Redesigning a minibinder against a Janthinobacterium DUF1488 protein

A phenylalanine on a loop marks this site on the DUF1488 domain-containing protein from Janthinobacterium. Around it lie valines and leucines, with a lysine on one flank and an arginine on the other. Every structure here is computed, and every effect comes from a model's rating of the interface, with nothing measured.

Target sequence: MPYEILRDSIALEQAGDAIRFHLSVFGVEKTCRITVTALRSLDQGQGGDLLVIFDTHRLRIGQRAFSYLSRDLLVSGVVLRALDF

Starting binder, 85 residues: NDPVFNPEEVAANLLDLRGASKYFIERVRGARPEELPDLGEHAQNIADAFRIVQKQAKTPDLQARAAEVRRLVAELQAVWRARAN

The binder engages mainly through two helices. Helix 1 covers target Phe26 and forms a salt bridge with Lys30, while helix 2 runs along target Ser70, Arg71, Leu73 and Leu74. Edits always refer to the binder, and each variant is built on the baseline, the best design so far.

The first variant is Ala12Tyr + Asp38Trp + His42Asp. Ala12 in helix 1 grazes target Val28; in helix 2, Asp38 pairs with target Arg71 and His42 lies against Ser70 and Arg71. With these edits in place, the binder is predicted to underperform the baseline badly. No reliable pose emerges. The lost salt bridge and the two bulky rings are all possible causes.

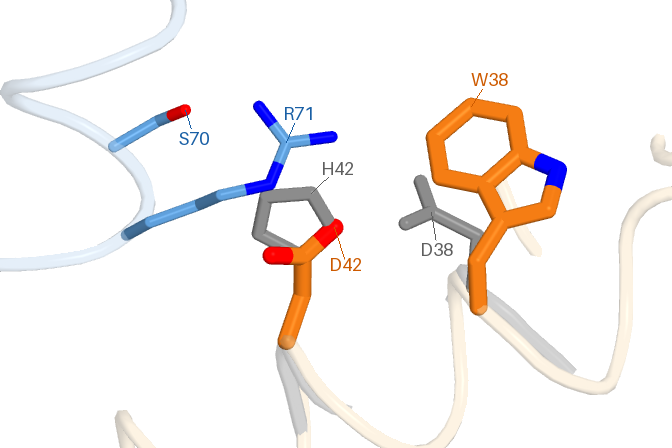
His42Asp and Asp38Trp on the earlier pose near target Ser70 and Arg71, with old side chains gray, new ones orange and target residues blue. The close-ups each come from a single predicted structure, whose polar contacts are dashed; only those that persist from model to model count as bonds in the text.

Asn13Leu + Leu17Val + Asp38Glu changes helix 1 contacts with target Leu74 and Leu73, respectively, and the partner of Arg71. This variant is predicted to leave the binder about as able to bind, and the baseline stays. Glu38 keeps the salt bridge and Leu13 still meets Leu74, but the shorter Val17 hardly reaches Leu73. Either acid seems adequate opposite the arginine.

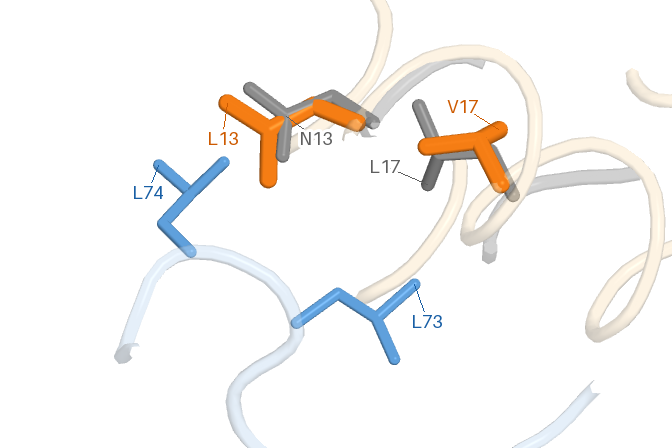
Asn13Leu and Leu17Val beside target Leu73 and Leu74.

Ala20Phe enlarges a helix 1 residue that touches only target Phe26. Carrying it, the design is expected to be a stronger binder, and it becomes the baseline. The pose shifts, and Phe20 contacts target Phe26, Val28 and Leu73. The ring probably covers hydrophobic surface that a methyl group cannot reach.

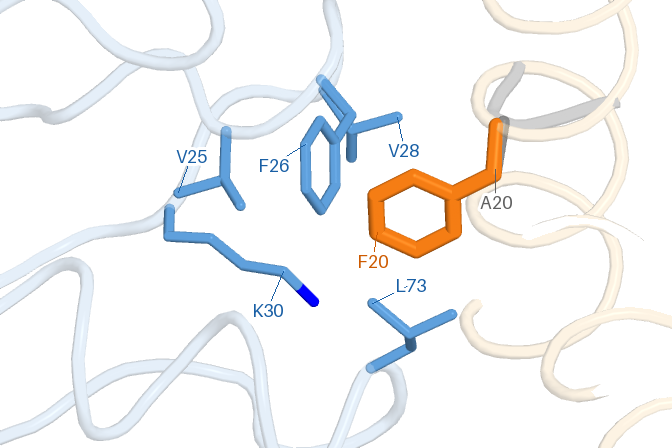
Ala20Phe among target Val25, Phe26, Val28, Lys30 and Leu73, with the old binder laid onto the new pose.

Ile46Pro alters a helix 2 residue that now only brushes target Leu73. In the model, it seems to diminish affinity sharply. Pro46 does contact Leu73, but the pose moves and binder Phe24 and His42 leave target Phe26. Proline lacks the amide hydrogen needed for helical hydrogen bonding, so it may distort helix 2.

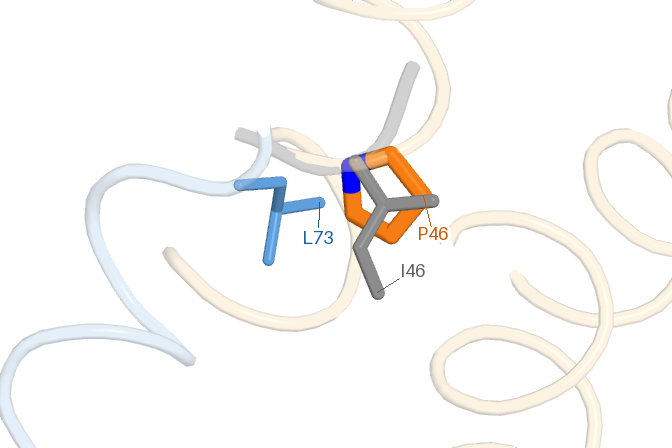
Ile46Pro beside target Leu73, with the old binder laid onto the new pose.

Phe20Ile replaces the ring that spans target Phe26, Val28 and Leu73. Should the binder carry it, affinity is predicted to fall steeply. Ile20 keeps the first two contacts and loses Leu73. Hydrophobicity alone appears insufficient here without the reach and flat face of a ring.

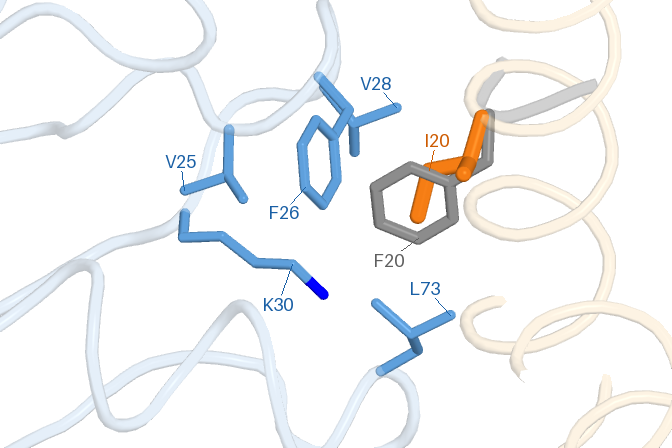
Phe20Ile among target Val25, Phe26, Val28, Lys30 and Leu73.

Asp16Leu + Phe20Tyr + Phe24Leu changes that ring again, along with Asp16, which touches target Val28 and pairs with Lys30, and Phe24, which rests on Phe26. With these helix 1 edits, the binder is predicted to underperform the baseline. In a shifted pose, Leu16 meets target Val25, Val28, Lys30 and Leu73, and Tyr20 reaches Phe66, Leu69 and Ser70, hydrogen bonding to the Phe66 backbone. Leu24 makes no lasting contact. Losing its ring and the salt bridge may outweigh the gains.

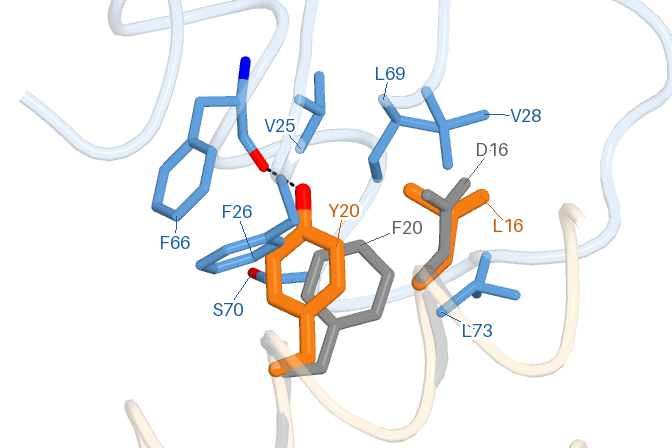
Phe20Tyr and Asp16Leu near target Val25, Phe26, Val28, Phe66 and Leu73, with the old binder laid onto the new pose.

Next is Gly19Asp + Tyr23Phe + Ala49Arg. In helix 1, Gly19 skims target Phe26 and Val28, while Tyr23 touches Phe26 and hydrogen bonds to the Met1 backbone; Ala49 in helix 2 sits against target Leu74. The variant is predicted to leave the binder far less able to bind. The model cannot place it with confidence. Two new charges face nonpolar surface, a plausible cost, though the missing hydroxyl could also matter.

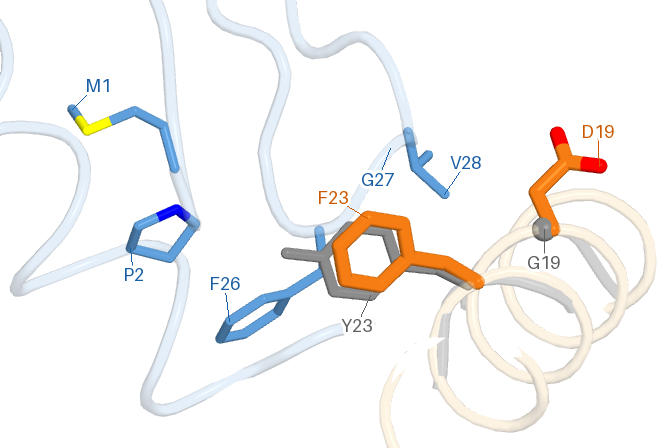
Tyr23Phe and Gly19Asp on the earlier pose near target Met1, Pro2, Phe26 and Val28.

Asn13Tyr + Phe20Leu + Tyr23Thr alters the contact with target Leu74 and both rings at positions 20 and 23 beside Phe26. Carrying these edits, the design is expected to be a much weaker binder. No dependable pose is found. Removing two aromatics may leave Phe26 poorly covered, although Tyr13 cannot be cleared.

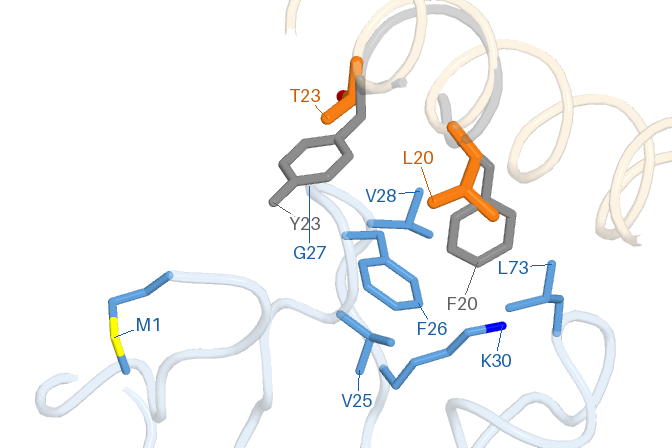
Phe20Leu and Tyr23Thr on the earlier pose near target Met1, Phe26, Val28 and Leu73.

Phe20Tyr + Ala49Phe changes the ring over target Phe26, Val28 and Leu73 and the alanine against Leu74. The pair seems to diminish predicted affinity greatly. The binding mode is unresolved. Since Tyr20 was accommodated in an earlier variant, crowding by Phe49 is the likelier explanation.

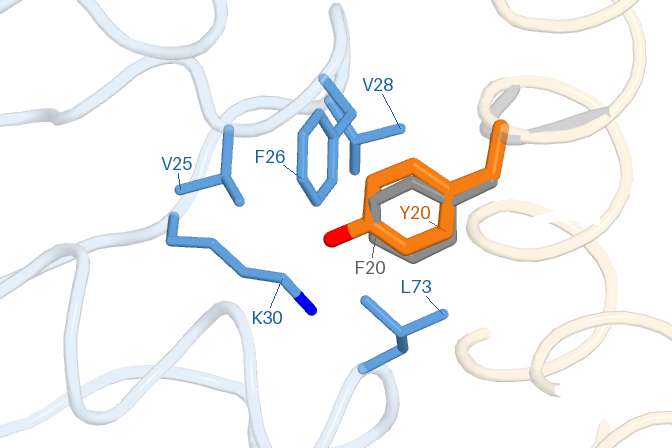
Phe20Tyr on the earlier pose near target Phe26, Val28 and Leu73.

Phe24Pro replaces a helix 1 contact with target Phe26. Should the binder carry it, affinity is expected to drop heavily. The model settles on no trustworthy pose. The edit removes a ring and probably also disrupts the helix that presents Phe20 and Tyr23.

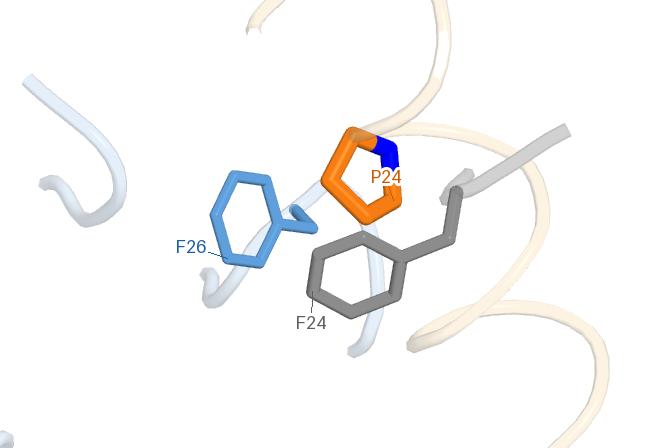
Phe24Pro beside target Phe26.

Asp16Phe + Phe20Tyr revisits the acid that meets target Val28 and Lys30 and the ring over Phe26, Val28 and Leu73. With both in place, the binder is predicted to outbind the baseline, and it takes over that role. The pose shifts. Phe16 contacts target Val25, Val28, Lys30, Leu69 and Leu73, while Tyr20 contacts Val25, Phe26, Phe66, Leu69, Ser70 and Leu73 and hydrogen bonds to the Phe66 backbone. Broad nonpolar burial apparently repays the lost salt bridge. This variant differs from the earlier Leu16 one at both 16 and 24, so Phe16 cannot take sole credit.

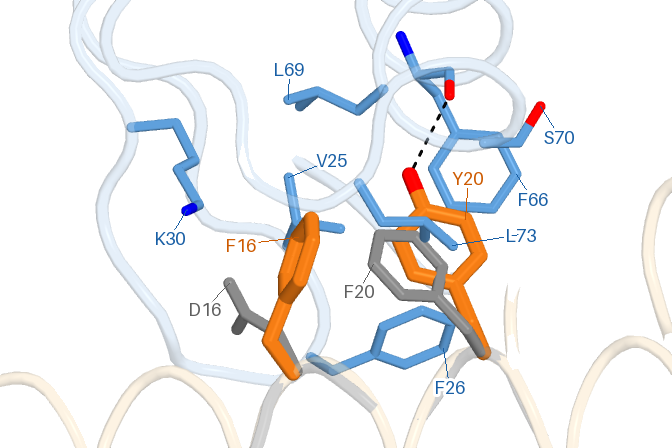
Phe20Tyr and Asp16Phe near target Val25, Phe26, Lys30, Phe66 and Leu73, with the old binder laid onto the new pose.

Val53Leu lengthens a helix 2 residue that touches target Leu74. The variant is predicted to leave the binder less able to bind. Leu53 holds no consistent contact, suggesting that valine's compact branching fits this edge better.

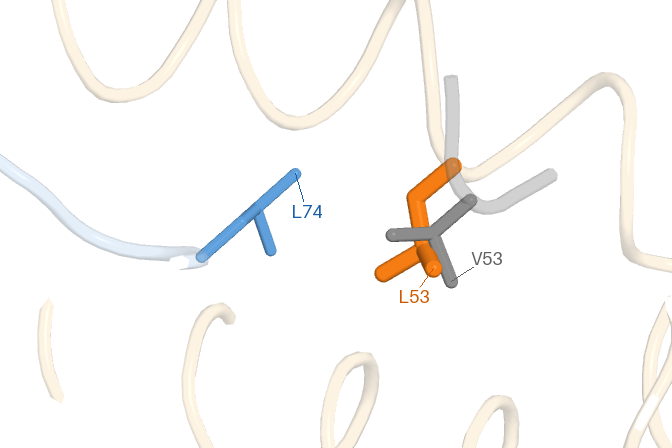
Val53Leu beside target Leu74.

Leu15Met + Tyr23Arg + Ile46Leu changes three contacts: Leu15 with target Val28, Tyr23 with Pro2, Phe26 and Phe66, and Ile46 with Leu73. Carrying these, the design is expected to be a far weaker binder. Its placement is uncertain. Arginine in a nonpolar, aromatic corner is the most drastic change and a reasonable suspect.

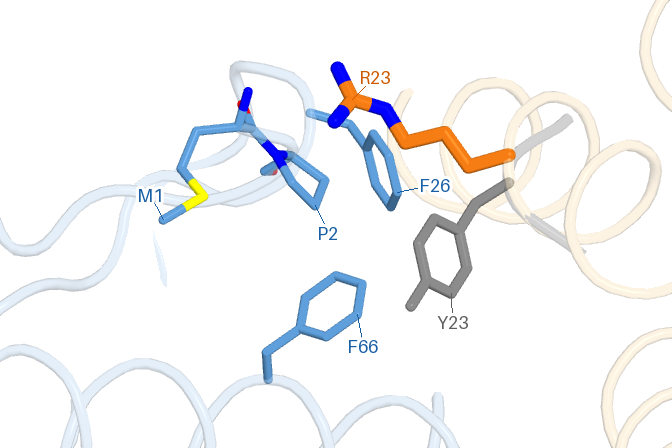
Tyr23Arg on the earlier pose near target Met1, Pro2, Phe26 and Phe66.

Gly19Met + Tyr23Lys + Ala49Leu replaces the same tyrosine, the glycine skimming target Phe26 and the alanine against Leu73 and Leu74. Together they seem to cut predicted affinity severely. No credible pose results. Lysine may suit the aromatic corner poorly, and the two small positions may lack room for larger residues.

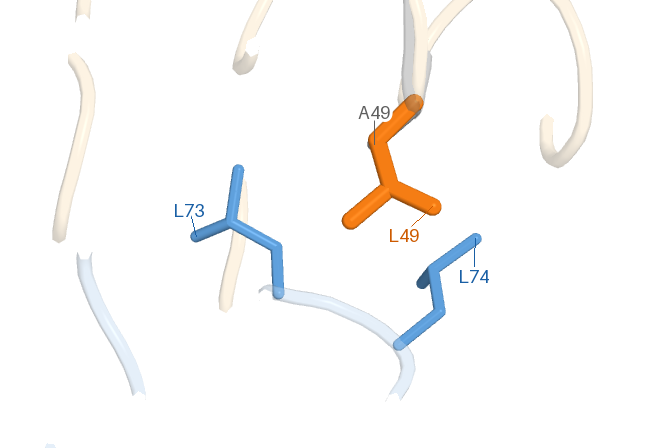
Ala49Leu on the earlier pose beside target Leu73 and Leu74.

Phe16Trp enlarges the ring lying on target Val25, Val28, Lys30, Leu69 and Leu73. Should the binder carry it, affinity is predicted to fall a long way. Trp16 keeps all those partners and adds a hydrogen bond to the Leu73 backbone, so the contacts do not explain the loss. The indole may be too large to sit comfortably.

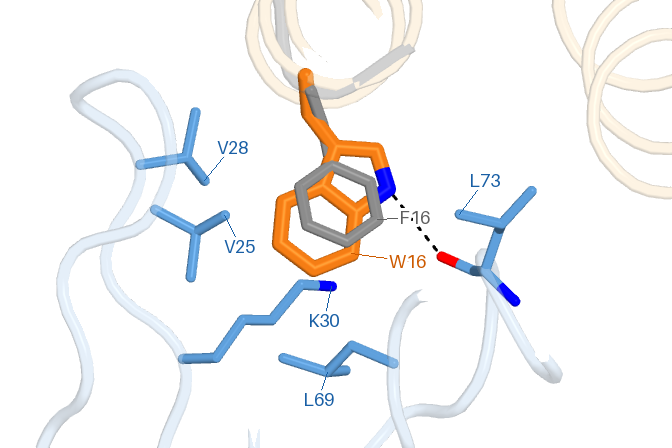
Phe16Trp among target Val25, Val28, Lys30, Leu69 and Leu73.

In Phe24Met + Asp38Ile + Glu41Pro, the outgoing Phe24 now touches target Ser70, Asp38 pairs with Arg71, and Glu41 in helix 2 lies just within reach of that arginine. With these edits, the binder is predicted to fall far short of the baseline. None of the new residues keeps a stable target contact. The lost ring, the lost salt bridge and a helical proline could each contribute.

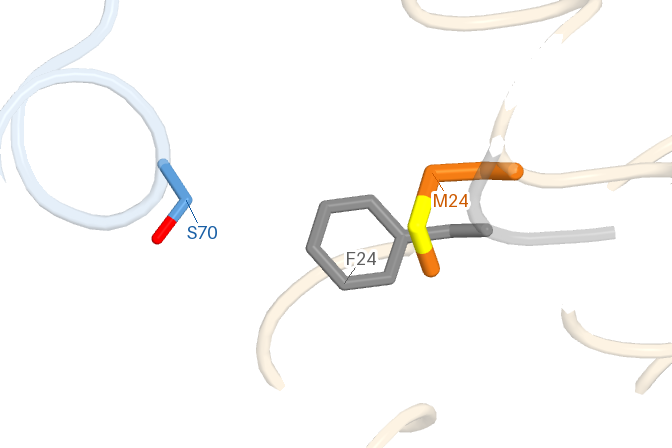
Phe24Met beside target Ser70.

Phe16Ile + Tyr20Gln + Asn45Tyr replaces both central rings, which share target Val25, Leu69 and Leu73, and a helix 2 residue grazing Arg71 and Leu73. The variant is predicted to leave the binder much less able to bind. Ile16 retains only Val28 and Leu73, and Gln20 only Phe26 and Ser70. Tyr45 meets Arg71, but the Asp38 salt bridge disappears. The thinned hydrophobic core probably accounts for much of the loss.

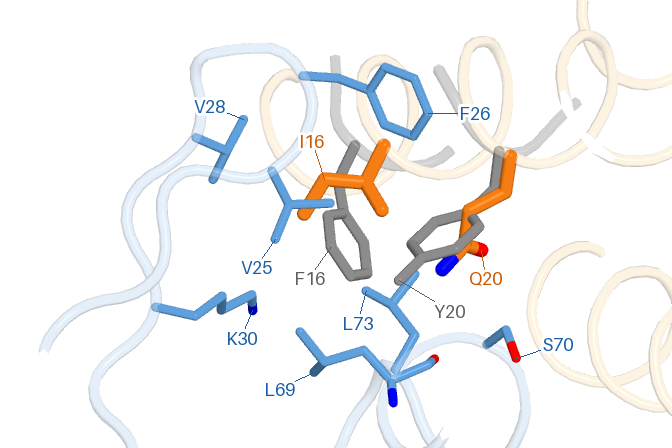
Tyr20Gln and Phe16Ile among target Val25, Phe26, Val28, Leu69, Ser70 and Leu73.

Leu15Phe alters a helix 1 contact with target Val28. Carrying it, the design is expected to be a much weaker binder. Phe15 still meets Val28, yet binder Asp38 and His42 both lose target Arg71. The added bulk may subtly tilt the binder, weakening the other side of the interface.

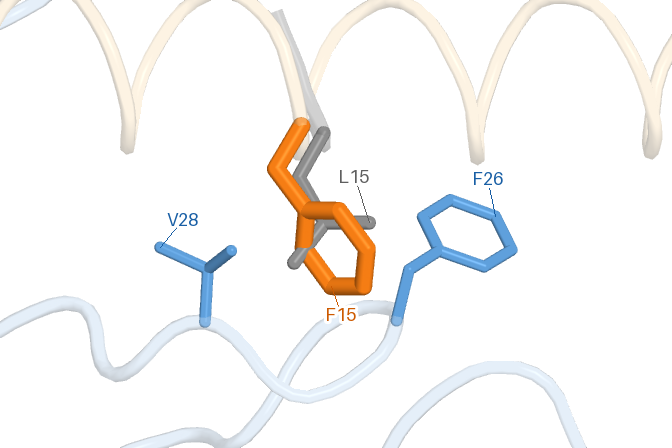
Leu15Phe beside target Phe26 and Val28.

Asn6Pro + Tyr20Phe + Ala31Gly changes two loop residues with no regular target contact and the tyrosine that hydrogen bonds to the target Phe66 backbone. The combination seems to enhance predicted affinity and becomes the baseline. Phe20 keeps all the tyrosine's packing partners without that bond, and Pro6 and Gly31 remain away from the target. The hydroxyl looks dispensable, but the contacts do not explain the gain, which could also come from loop geometry.

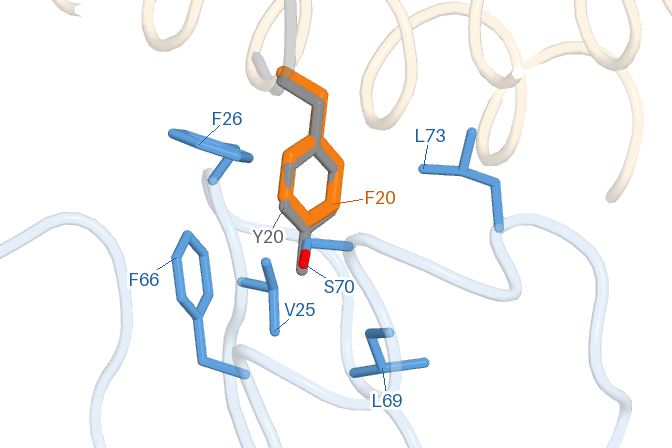
Tyr20Phe among target Val25, Phe26, Phe66, Leu69, Ser70 and Leu73.

This last variant is the best overall, with a confidently modelled interface and predicted binding far better than the start. Its net edits are Asn6Pro + Asp16Phe + Ala20Phe + Ala31Gly.

Final binder: NDPVFPPEEVAANLLFLRGFSKYFIERVRGGRPEELPDLGEHAQNIADAFRIVQKQAKTPDLQARAAEVRRLVAELQAVWRARAN

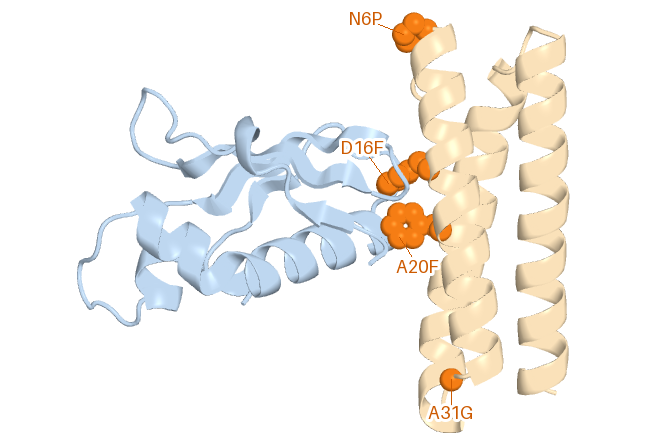
The final complex, with the target pale blue, the binder pale orange and side chains that differ from the start as orange spheres.

The predictions favor aromatic coverage of the target's hydrophobic patch. Phenylalanine at binder position 16 covers target Val25, Val28, Lys30, Leu69 and Leu73, and phenylalanine or tyrosine at 20 extends the cover to Phe26, Phe66 and Ser70. Binder Tyr23 and Phe24 are worth keeping, as is an acid at 38 opposite target Arg71, whereas the salt bridge to Lys30 can be traded away. Around this core, the model prefers modest side chains: Leu15 at target Val28, and Ala49 and Val53 at Leu74. Small residues at 19 and 49 and the rings at 23 look safest unchanged, though that evidence comes only from combined edits. The predictions argue against proline in the contact helices, tryptophan at 16, phenylalanine at 15, non-aromatic residues at 20 and new charges facing the nonpolar surface.